# Nanobody mutants against an SRPBCC family protein

A methionine, flanked by a proline and a glycine, sits in a loop of the target, an SRPBCC family protein from Candidatus Manganitrophaceae bacterium. The site around it includes other loops and a helix bearing glutamates.

Target sequence: MNSHTRTVTIQAEWKKVYDFLANPANLPKWAICFCQDIKHDANDWIVTTPMGEMKIRYDTDAERGLIDFYYGPDSNPAFTRVVPNGPEGTKYIFTFFQGPEIPDEVFAEQIKGLKTELSVLKDLMEN

Starting nanobody: EVQLVESGGGLVQPGGSLRLSCAASGRAFGFLSMAWFRQAPGQEREFVAGIGLNPSNTLYADSVRGRFTNSRDNSKNTLYLQMNSLRAEDTAVYYCAAVFRWNGRISTPAEEYKYWGQGTLVTVSS

Folding the sequences together gives this model.
Amino acid sequence: MNSHTRTVTIQAEWKKVYDFLANPANLPKWAICFCQDIKHDANDWIVTTPMGEMKIRYDTDAERGLIDFYYGPDSNPAFTRVVPNGPEGTKYIFTFFQGPEIPDEVFAEQIKGLKTELSVLKDLMEN
Amino acid sequence: EVQLVESGGGLVQPGGSLRLSCAASGRAFGFLSMAWFRQAPGQEREFVAGIGLNPSNTLYADSVRGRFTNSRDNSKNTLYLQMNSLRAEDTAVYYCAAVFRWNGRISTPAEEYKYWGQGTLVTVSS
């Protein structure tokens, strides 16, 4: 099983970054390749993606800086961590996996998308 | 690996209609952004119509807008081009092209497409 881990260093206090990322309403502000929009429908969060609508679930632990995403009908995971990088900095760590039905070419496109999205996140947090 | 096979080309009179099909084999059709290109003798391949992963996301060259309709049926792994009001200048070999995408972008340059069919000849003549 292929996986990919990408990190971004953000010149912003880690709790500010954590609170932003842990709020599902903020997903379309930074995850721009994946998420065109998000809505809360009953007990579910529904994202609009280029592939259509899908469910996303957040599993968070603010004490440990944990934000795990589970998306789509198969609950595909993305494991992320927000950690301090000095007193005024943050390292955001994002790991996701190539599902068995995802061709290598699609996985490469997903990686390119994540790189763009983490750059957008950095810009948002630092301004 | 993806293989594309076009069909439906032929001889048609000006003002007539023709429907091209492109059957895809291989995996993960739903992640393919697909397009039709055409090439007349002595010309470079030109973009005709594209369709994204979402079937409602379409893009047409100005020369065919309003006359051609691009569509896809993901249950049959097939791309279609309905060509109406055909003109002599529509005469060309038509190619189906595809590339894996994760976003909704439709590319118009031919070099952005990795997989190509063999082509099907469309002749519009009296």

Every structure and outcome described here is computed, and none rests on a binding measurement. Numbering runs sequentially along each chain and follows no antibody scheme.

At the start, binder Phe31, Leu53 and Trp102 gather around that methionine, target Met51. On the helix, binder Arg101 and Lys114 form salt bridges with target Glu109 and Glu105, respectively. This design is the first running best, and each mutant is built on the running best and compared with it.

## 1. p.Ala28Leu

Binder Ala28, in CDR1, rests against target Pro103. What happens when it grows to leucine?

Predicted binding is reduced, and alanine stays. The mutant cannot be placed reliably, so its contacts are unknown, but there may be too little room for a branched side chain beside the proline.

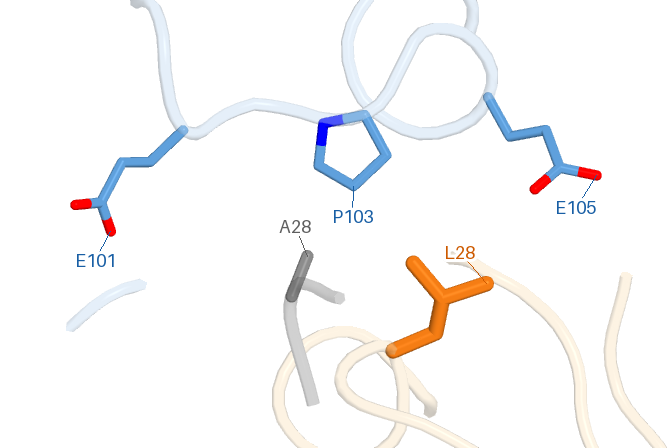
The p.Ala28Leu change near target Glu101, Pro103 and Glu105, with the old side chain gray, the new one orange and target residues blue. The close-ups each come from a single predicted structure, whose polar contacts are dashed; a bond that most other predictions lack is treated as absent in the text.

## 2. p.Leu53Met

In CDR2, binder Leu53 packs against target Met51. How does methionine, similar in size but unbranched, compare?

The calculation favors it, and this mutant becomes the running best. Met53 reaches target Pro50 as well as Met51, perhaps because a flexible chain follows the loop more closely. Other contacts shift too: binder Trp102 trades target Phe34 for Pro50, binder Asn54 gains target Gly52, and binder Lys114 loses its salt bridge.

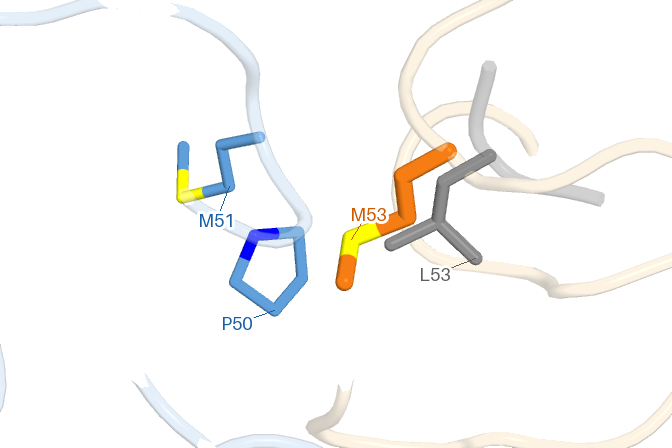
The p.Leu53Met change beside target Pro50 and Met51.

## 3. p.Met53Tyr

Binder Met53 now lies against target Pro50 and Met51. What does the aromatic ring of tyrosine do here?

Predicted binding is greatly reduced, so Met53 is kept. No dependable pose emerges. A broad, rigid ring probably fits poorly in a space that accepts leucine or methionine.

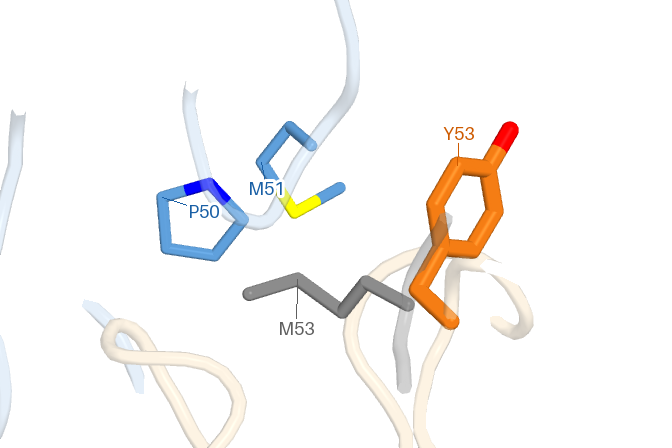
The p.Met53Tyr change with target Pro50 and Met51.

## 4. p.Asn54Ser/p.Asn57Gln

Binder Asn54 shares a backbone-to-backbone hydrogen bond with target Pro50 and contacts Gly52, while binder Asn57 grazes target Gln36. What follows from shortening the first of these CDR2 residues to serine and lengthening the second to glutamine?

The pair is disfavored by the calculation and is dropped. Its placement is uncertain, and neither change can be blamed alone. Serine retains the backbone groups needed for the hydrogen bond, so any cost at that position may involve packing or loop shape.

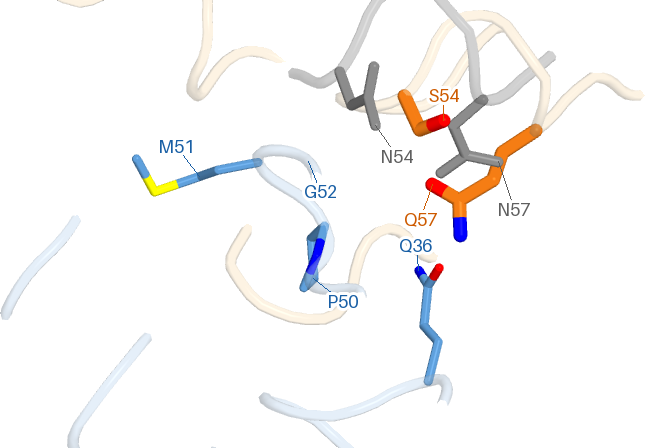
The p.Asn54Ser/p.Asn57Gln changes near target Gln36, Pro50, Met51 and Gly52.

## 5. p.Trp102Met

Binder Trp102, in CDR3, spans target Pro50 and Met51 on the loop and Glu109 and Gln110 on the helix. How does methionine fare in its place?

It reduces predicted binding, and tryptophan remains. The model gives no trustworthy contacts for this mutant. A slender chain presumably cannot bridge loop and helix as the wide indole does.

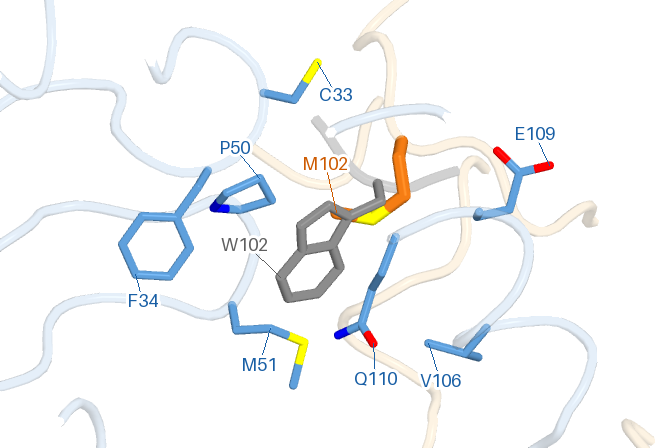
The p.Trp102Met change among target residues including Pro50, Met51, Glu109 and Gln110.

## 6. p.Phe100Tyr

The ring of binder Phe100, in CDR3, lies on target Glu105 and Val106. What is the effect of adding a hydroxyl?

The calculation disfavors tyrosine, leaving Phe100 in place. Without a reliable pose the reason is tentative, but the hydroxyl may be partly buried with no hydrogen-bond partner.

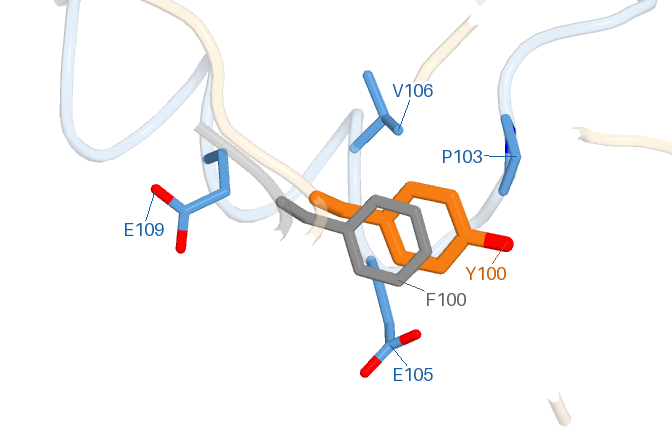
The p.Phe100Tyr change beside target Pro103, Glu105, Val106 and Glu109.

## 7. p.Phe31Leu

Binder Phe31, in CDR1, touches target Met51, Glu101, Ile102, Pro103 and Val106. How does leucine, also hydrophobic, perform here?

Predicted binding is sharply reduced, and Phe31 is retained. The mutant has no well-defined position on the target. Hydrophobicity alone seems insufficient, and the size and flat face of the ring probably let it join these separate stretches of the target.

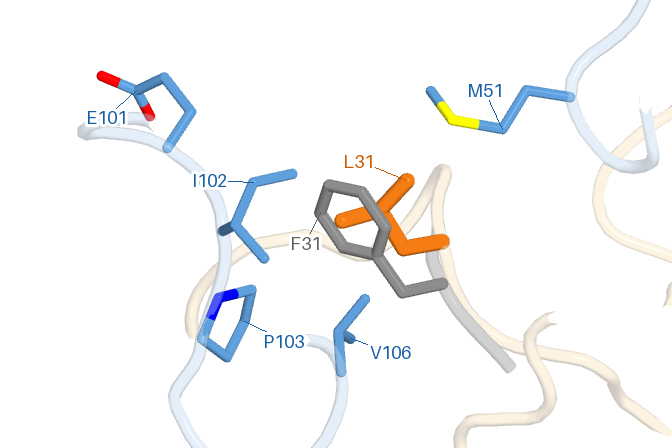
The p.Phe31Leu change amid target Met51, Glu101, Ile102, Pro103 and Val106.

## 8. p.Phe31Leu/p.Arg105Val

Leucine again replaces binder Phe31 against target Met51 and its neighbors, while valine replaces binder Arg105, a CDR3 residue with no stable target contact. What does the combination give?

It is strongly disfavored by the calculation, and neither change is kept. The pose is again unsettled. Losing the ring could account for the result, and valine offers no evident rescue.

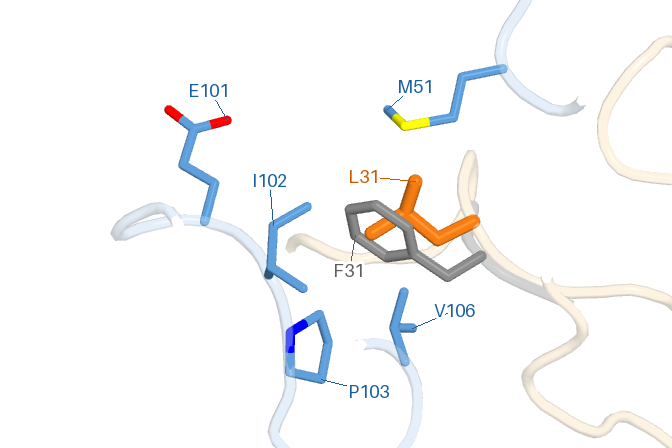
The p.Phe31Leu change of this pair, with target Met51, Glu101, Ile102, Pro103 and Val106.

## 9. p.Asn54His/p.Phe100Arg

Binder Asn54 meets target Pro50 and Gly52, and binder Phe100 covers target Glu105 and Val106. What comes of putting histidine by the loop and arginine by the acidic helix?

A large reduction in predicted binding follows, and the running best stands. No reliable complex is modelled. Nearby glutamates might attract arginine, but lost aromatic packing, crowding by histidine, or both could outweigh that.

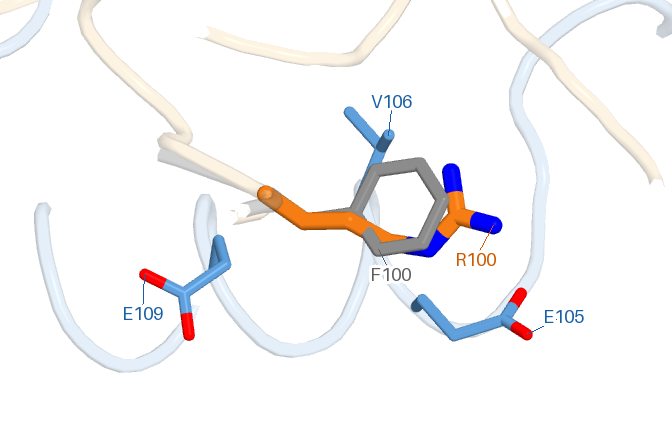
The p.Phe100Arg change near target Glu105, Val106 and Glu109, with the mutant laid onto the earlier design's pose.

## 10. p.Met53Ala/p.Arg101Asn

Binder Met53 contacts target Pro50 and Met51, whereas binder Arg101, in CDR3, now only brushes target Glu109. What if they shrink to alanine and asparagine?

The calculation strongly disfavors this mutant, which is set aside. Its contacts cannot be assigned. Alanine probably gives up packing on the loop, and asparagine removes a positive charge near the acidic helix, but their shares cannot be separated.

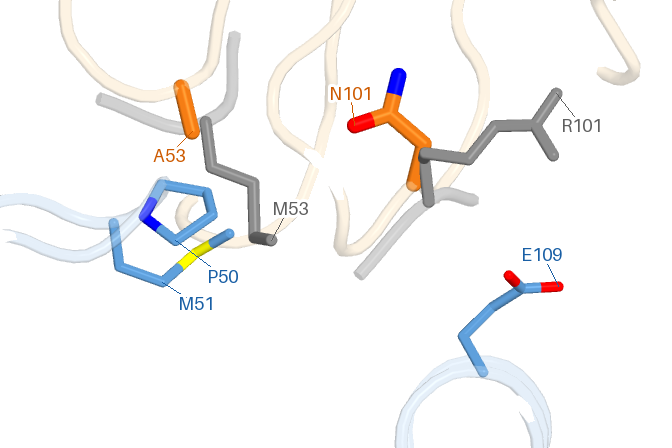
The p.Met53Ala/p.Arg101Asn changes with target Pro50, Met51 and Glu109.

## 11. p.Asn54Gly

Binder Asn54 leans on target Gly52 and bonds to Pro50 through its backbone. What happens when its side chain is removed?

Predicted binding is greatly reduced, so Asn54 stays. The mutant finds no convincing pose. Glycine may lose packing and loosen CDR2, since even a backbone hydrogen bond depends on the loop holding its shape.

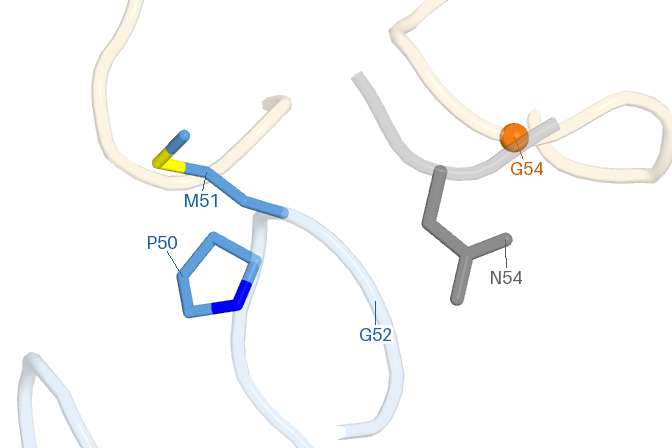
The p.Asn54Gly change beside target Pro50, Met51 and Gly52.

## 12. p.Gly104Phe

Binder Gly104, in CDR3, makes a backbone hydrogen bond to target Gln36. How does the design respond to phenylalanine here?

Predicted binding is greatly improved, and Phe104 joins Met53 in the running best. The new residue packs against target Cys33, Phe34, Cys35 and Gln36, and also Thr48, Thr49 and Pro50. Its ring probably fills a space between these two segments that glycine leaves empty.

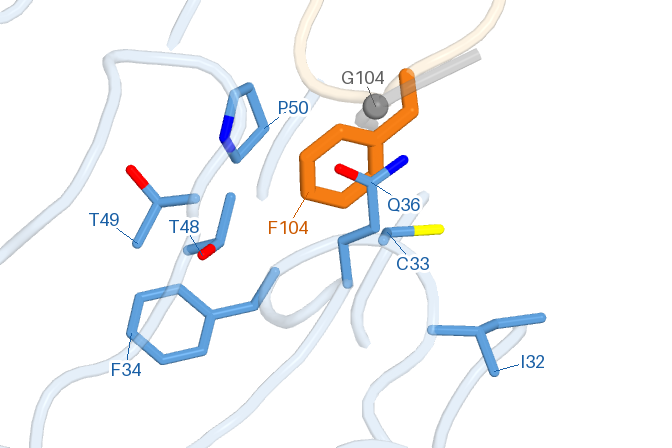
The p.Gly104Phe change among target Ile32, Cys33, Phe34, Gln36, Thr48, Thr49 and Pro50.

## 13. p.Arg101Lys/p.Asn103Gly

Within CDR3, binder Arg101 lightly touches target Glu109, and binder Asn103 skims target Cys33 and Pro50. What do lysine and glycine bring to these respective positions?

The pair is favored by the calculation, and both changes are carried forward. Lys101 grazes target Val106 and Glu109, while Gly103 keeps the same faint contacts. Between them, binder Trp102 gains a hydrogen bond to the backbone of target Cys33. The changes may let the tryptophan settle better, though neither can be credited alone.

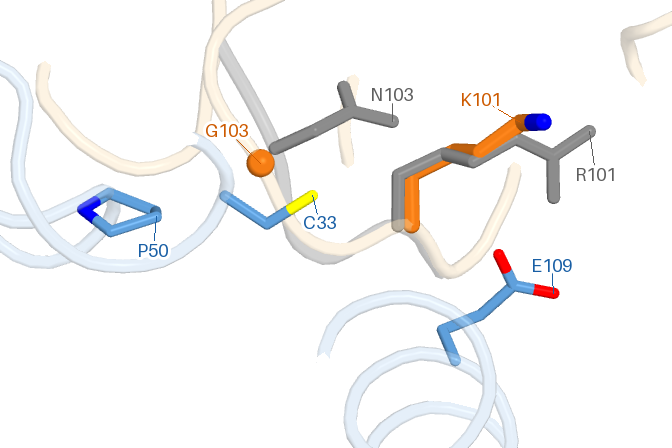
The p.Arg101Lys/p.Asn103Gly changes near target Cys33, Pro50 and Glu109.

## 14. p.Arg105Lys

Binder Arg105 has no lasting contact with the target. Does exchanging it for lysine matter?

Predicted binding is essentially unchanged, and the running best keeps arginine. Lysine also makes no steady contact and preserves the charge, which may explain the tie. A close approach of like charges, binder Glu1 and target Glu105, disappears without clear benefit.

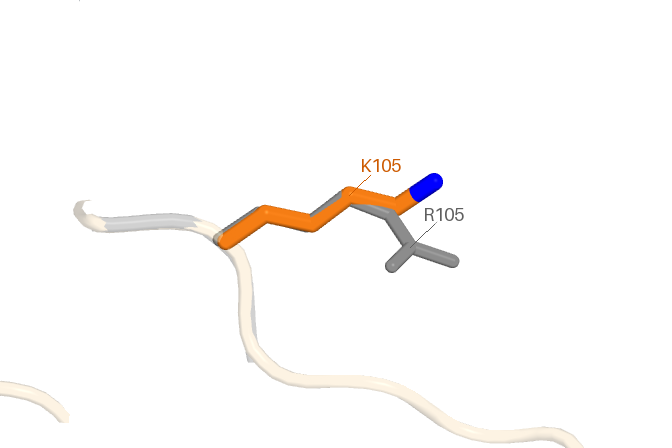
The p.Arg105Lys change, with no target residue close enough to draw.

## 15. p.Met34Val

Binder Met34, in CDR1, likewise lacks a steady partner on the target. What does valine do here?

It is strongly disfavored by the calculation, so Met34 remains. Valine makes no stable target contact either, and direct contacts do not explain the result. Binder Trp102 loses its hydrogen bond to target Cys33, suggesting that Met34 may support the binding loops from within the nanobody.

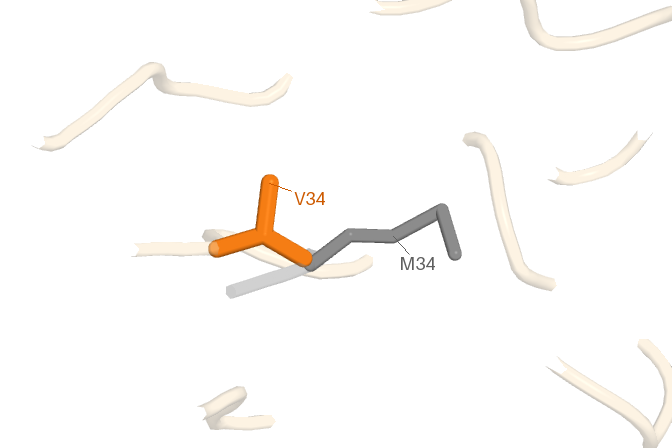
The p.Met34Val change, with no target residue near enough to be shown.

## 16. p.Trp102Ile

Binder Trp102 now bonds to the backbone of target Cys33 and packs against that residue, Pro50, Met51, Glu109 and Gln110. How does isoleucine compare?

Predicted binding is much reduced, and tryptophan is kept. Ile102 reaches only the helix, at target Val106, Glu109 and Gln110. Binder Lys114 and Tyr115 gain polar contacts with target Glu105, while binder Arg27 loses its salt bridge there. As with methionine, the likely cost is the missing span between helix and loops.

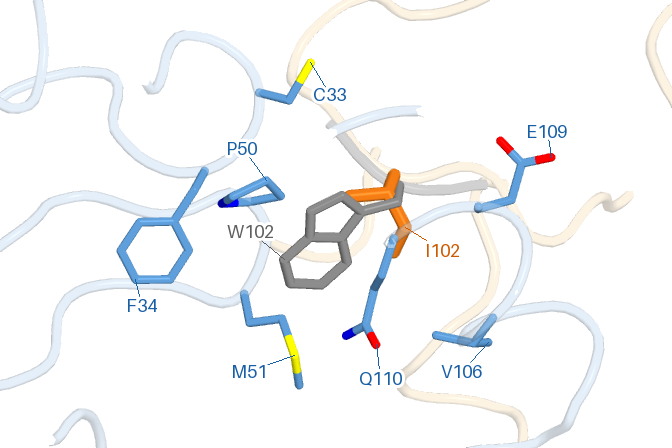
The p.Trp102Ile change among target residues including Cys33, Pro50, Met51, Val106, Glu109 and Gln110.

## 17. p.Ala28Gly/p.Met53Leu

Binder Ala28 now only just reaches target Pro103, and binder Met53 rests on target Pro50. What results from trimming the first to glycine and returning the second to leucine?

The calculation disfavors the pair, and neither change is adopted. Gly28 still grazes target Pro103, and Leu53 contacts both Pro50 and Met51. However, binder Arg27 loses its salt bridge to target Glu105, and binder Trp102 its hydrogen bond to target Cys33. The outcome fits the earlier preference for methionine, although glycine may also loosen CDR1.

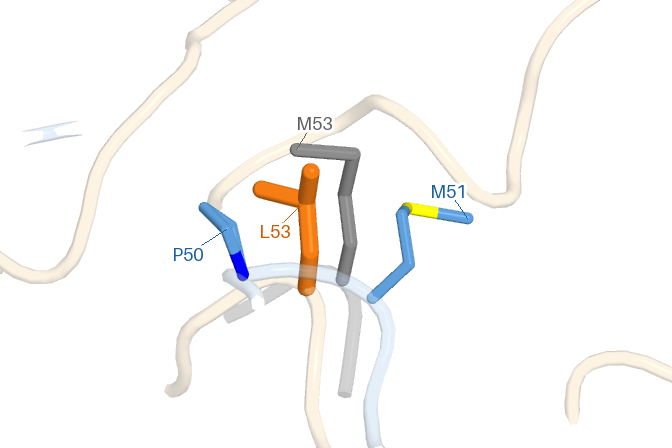
The p.Met53Leu change of this pair beside target Pro50 and Met51.

## The final design and what the target wants

The best design overall is mutant 13, carrying p.Leu53Met/p.Arg101Lys/p.Asn103Gly/p.Gly104Phe. Its predicted binding is greatly improved over the start, and its interface is modelled with confidence.

Final nanobody: EVQLVESGGGLVQPGGSLRLSCAASGRAFGFLSMAWFRQAPGQEREFVAGIGMNPSNTLYADSVRGRFTNSRDNSKNTLYLQMNSLRAEDTAVYYCAAVFKWGFRISTPAEEYKYWGQGTLVTVSS

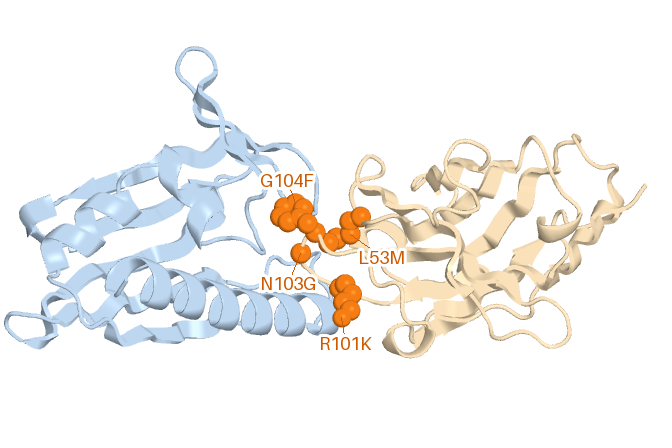
The whole final complex, with the target pale blue, the binder pale orange and the side chains that differ from the start as orange spheres.

The predictions favor an interface carried by aromatic binder residues. Phe31 joins target Met51 to the stretch from Glu101 to Val106, and Phe100 covers target Pro103, Glu105 and Val106. Binder Trp102 spans the loops and the helix, while binder Phe104 lies against the target segments around Cys33 and Thr49.

Around these rings, the calculation prefers a flexible methionine at binder position 53, asparagine at 54 against the target's loop backbone, a small alanine at 28, and methionine at 34 despite its lack of target contact. Binder Lys101 and Gly103 are favored as a pair, and binder position 105 accepts either arginine or lysine.

The changes to avoid, by these predictions, are aliphatic replacements for binder Phe31 or Trp102, tyrosine at 53 or 100, leucine at 28, valine at 34 and glycine at 54. Salt bridges to the helix come and go without tracking the outcome, so the predictions appear to favor well-fitted rings on well-supported loops over additional charge pairs.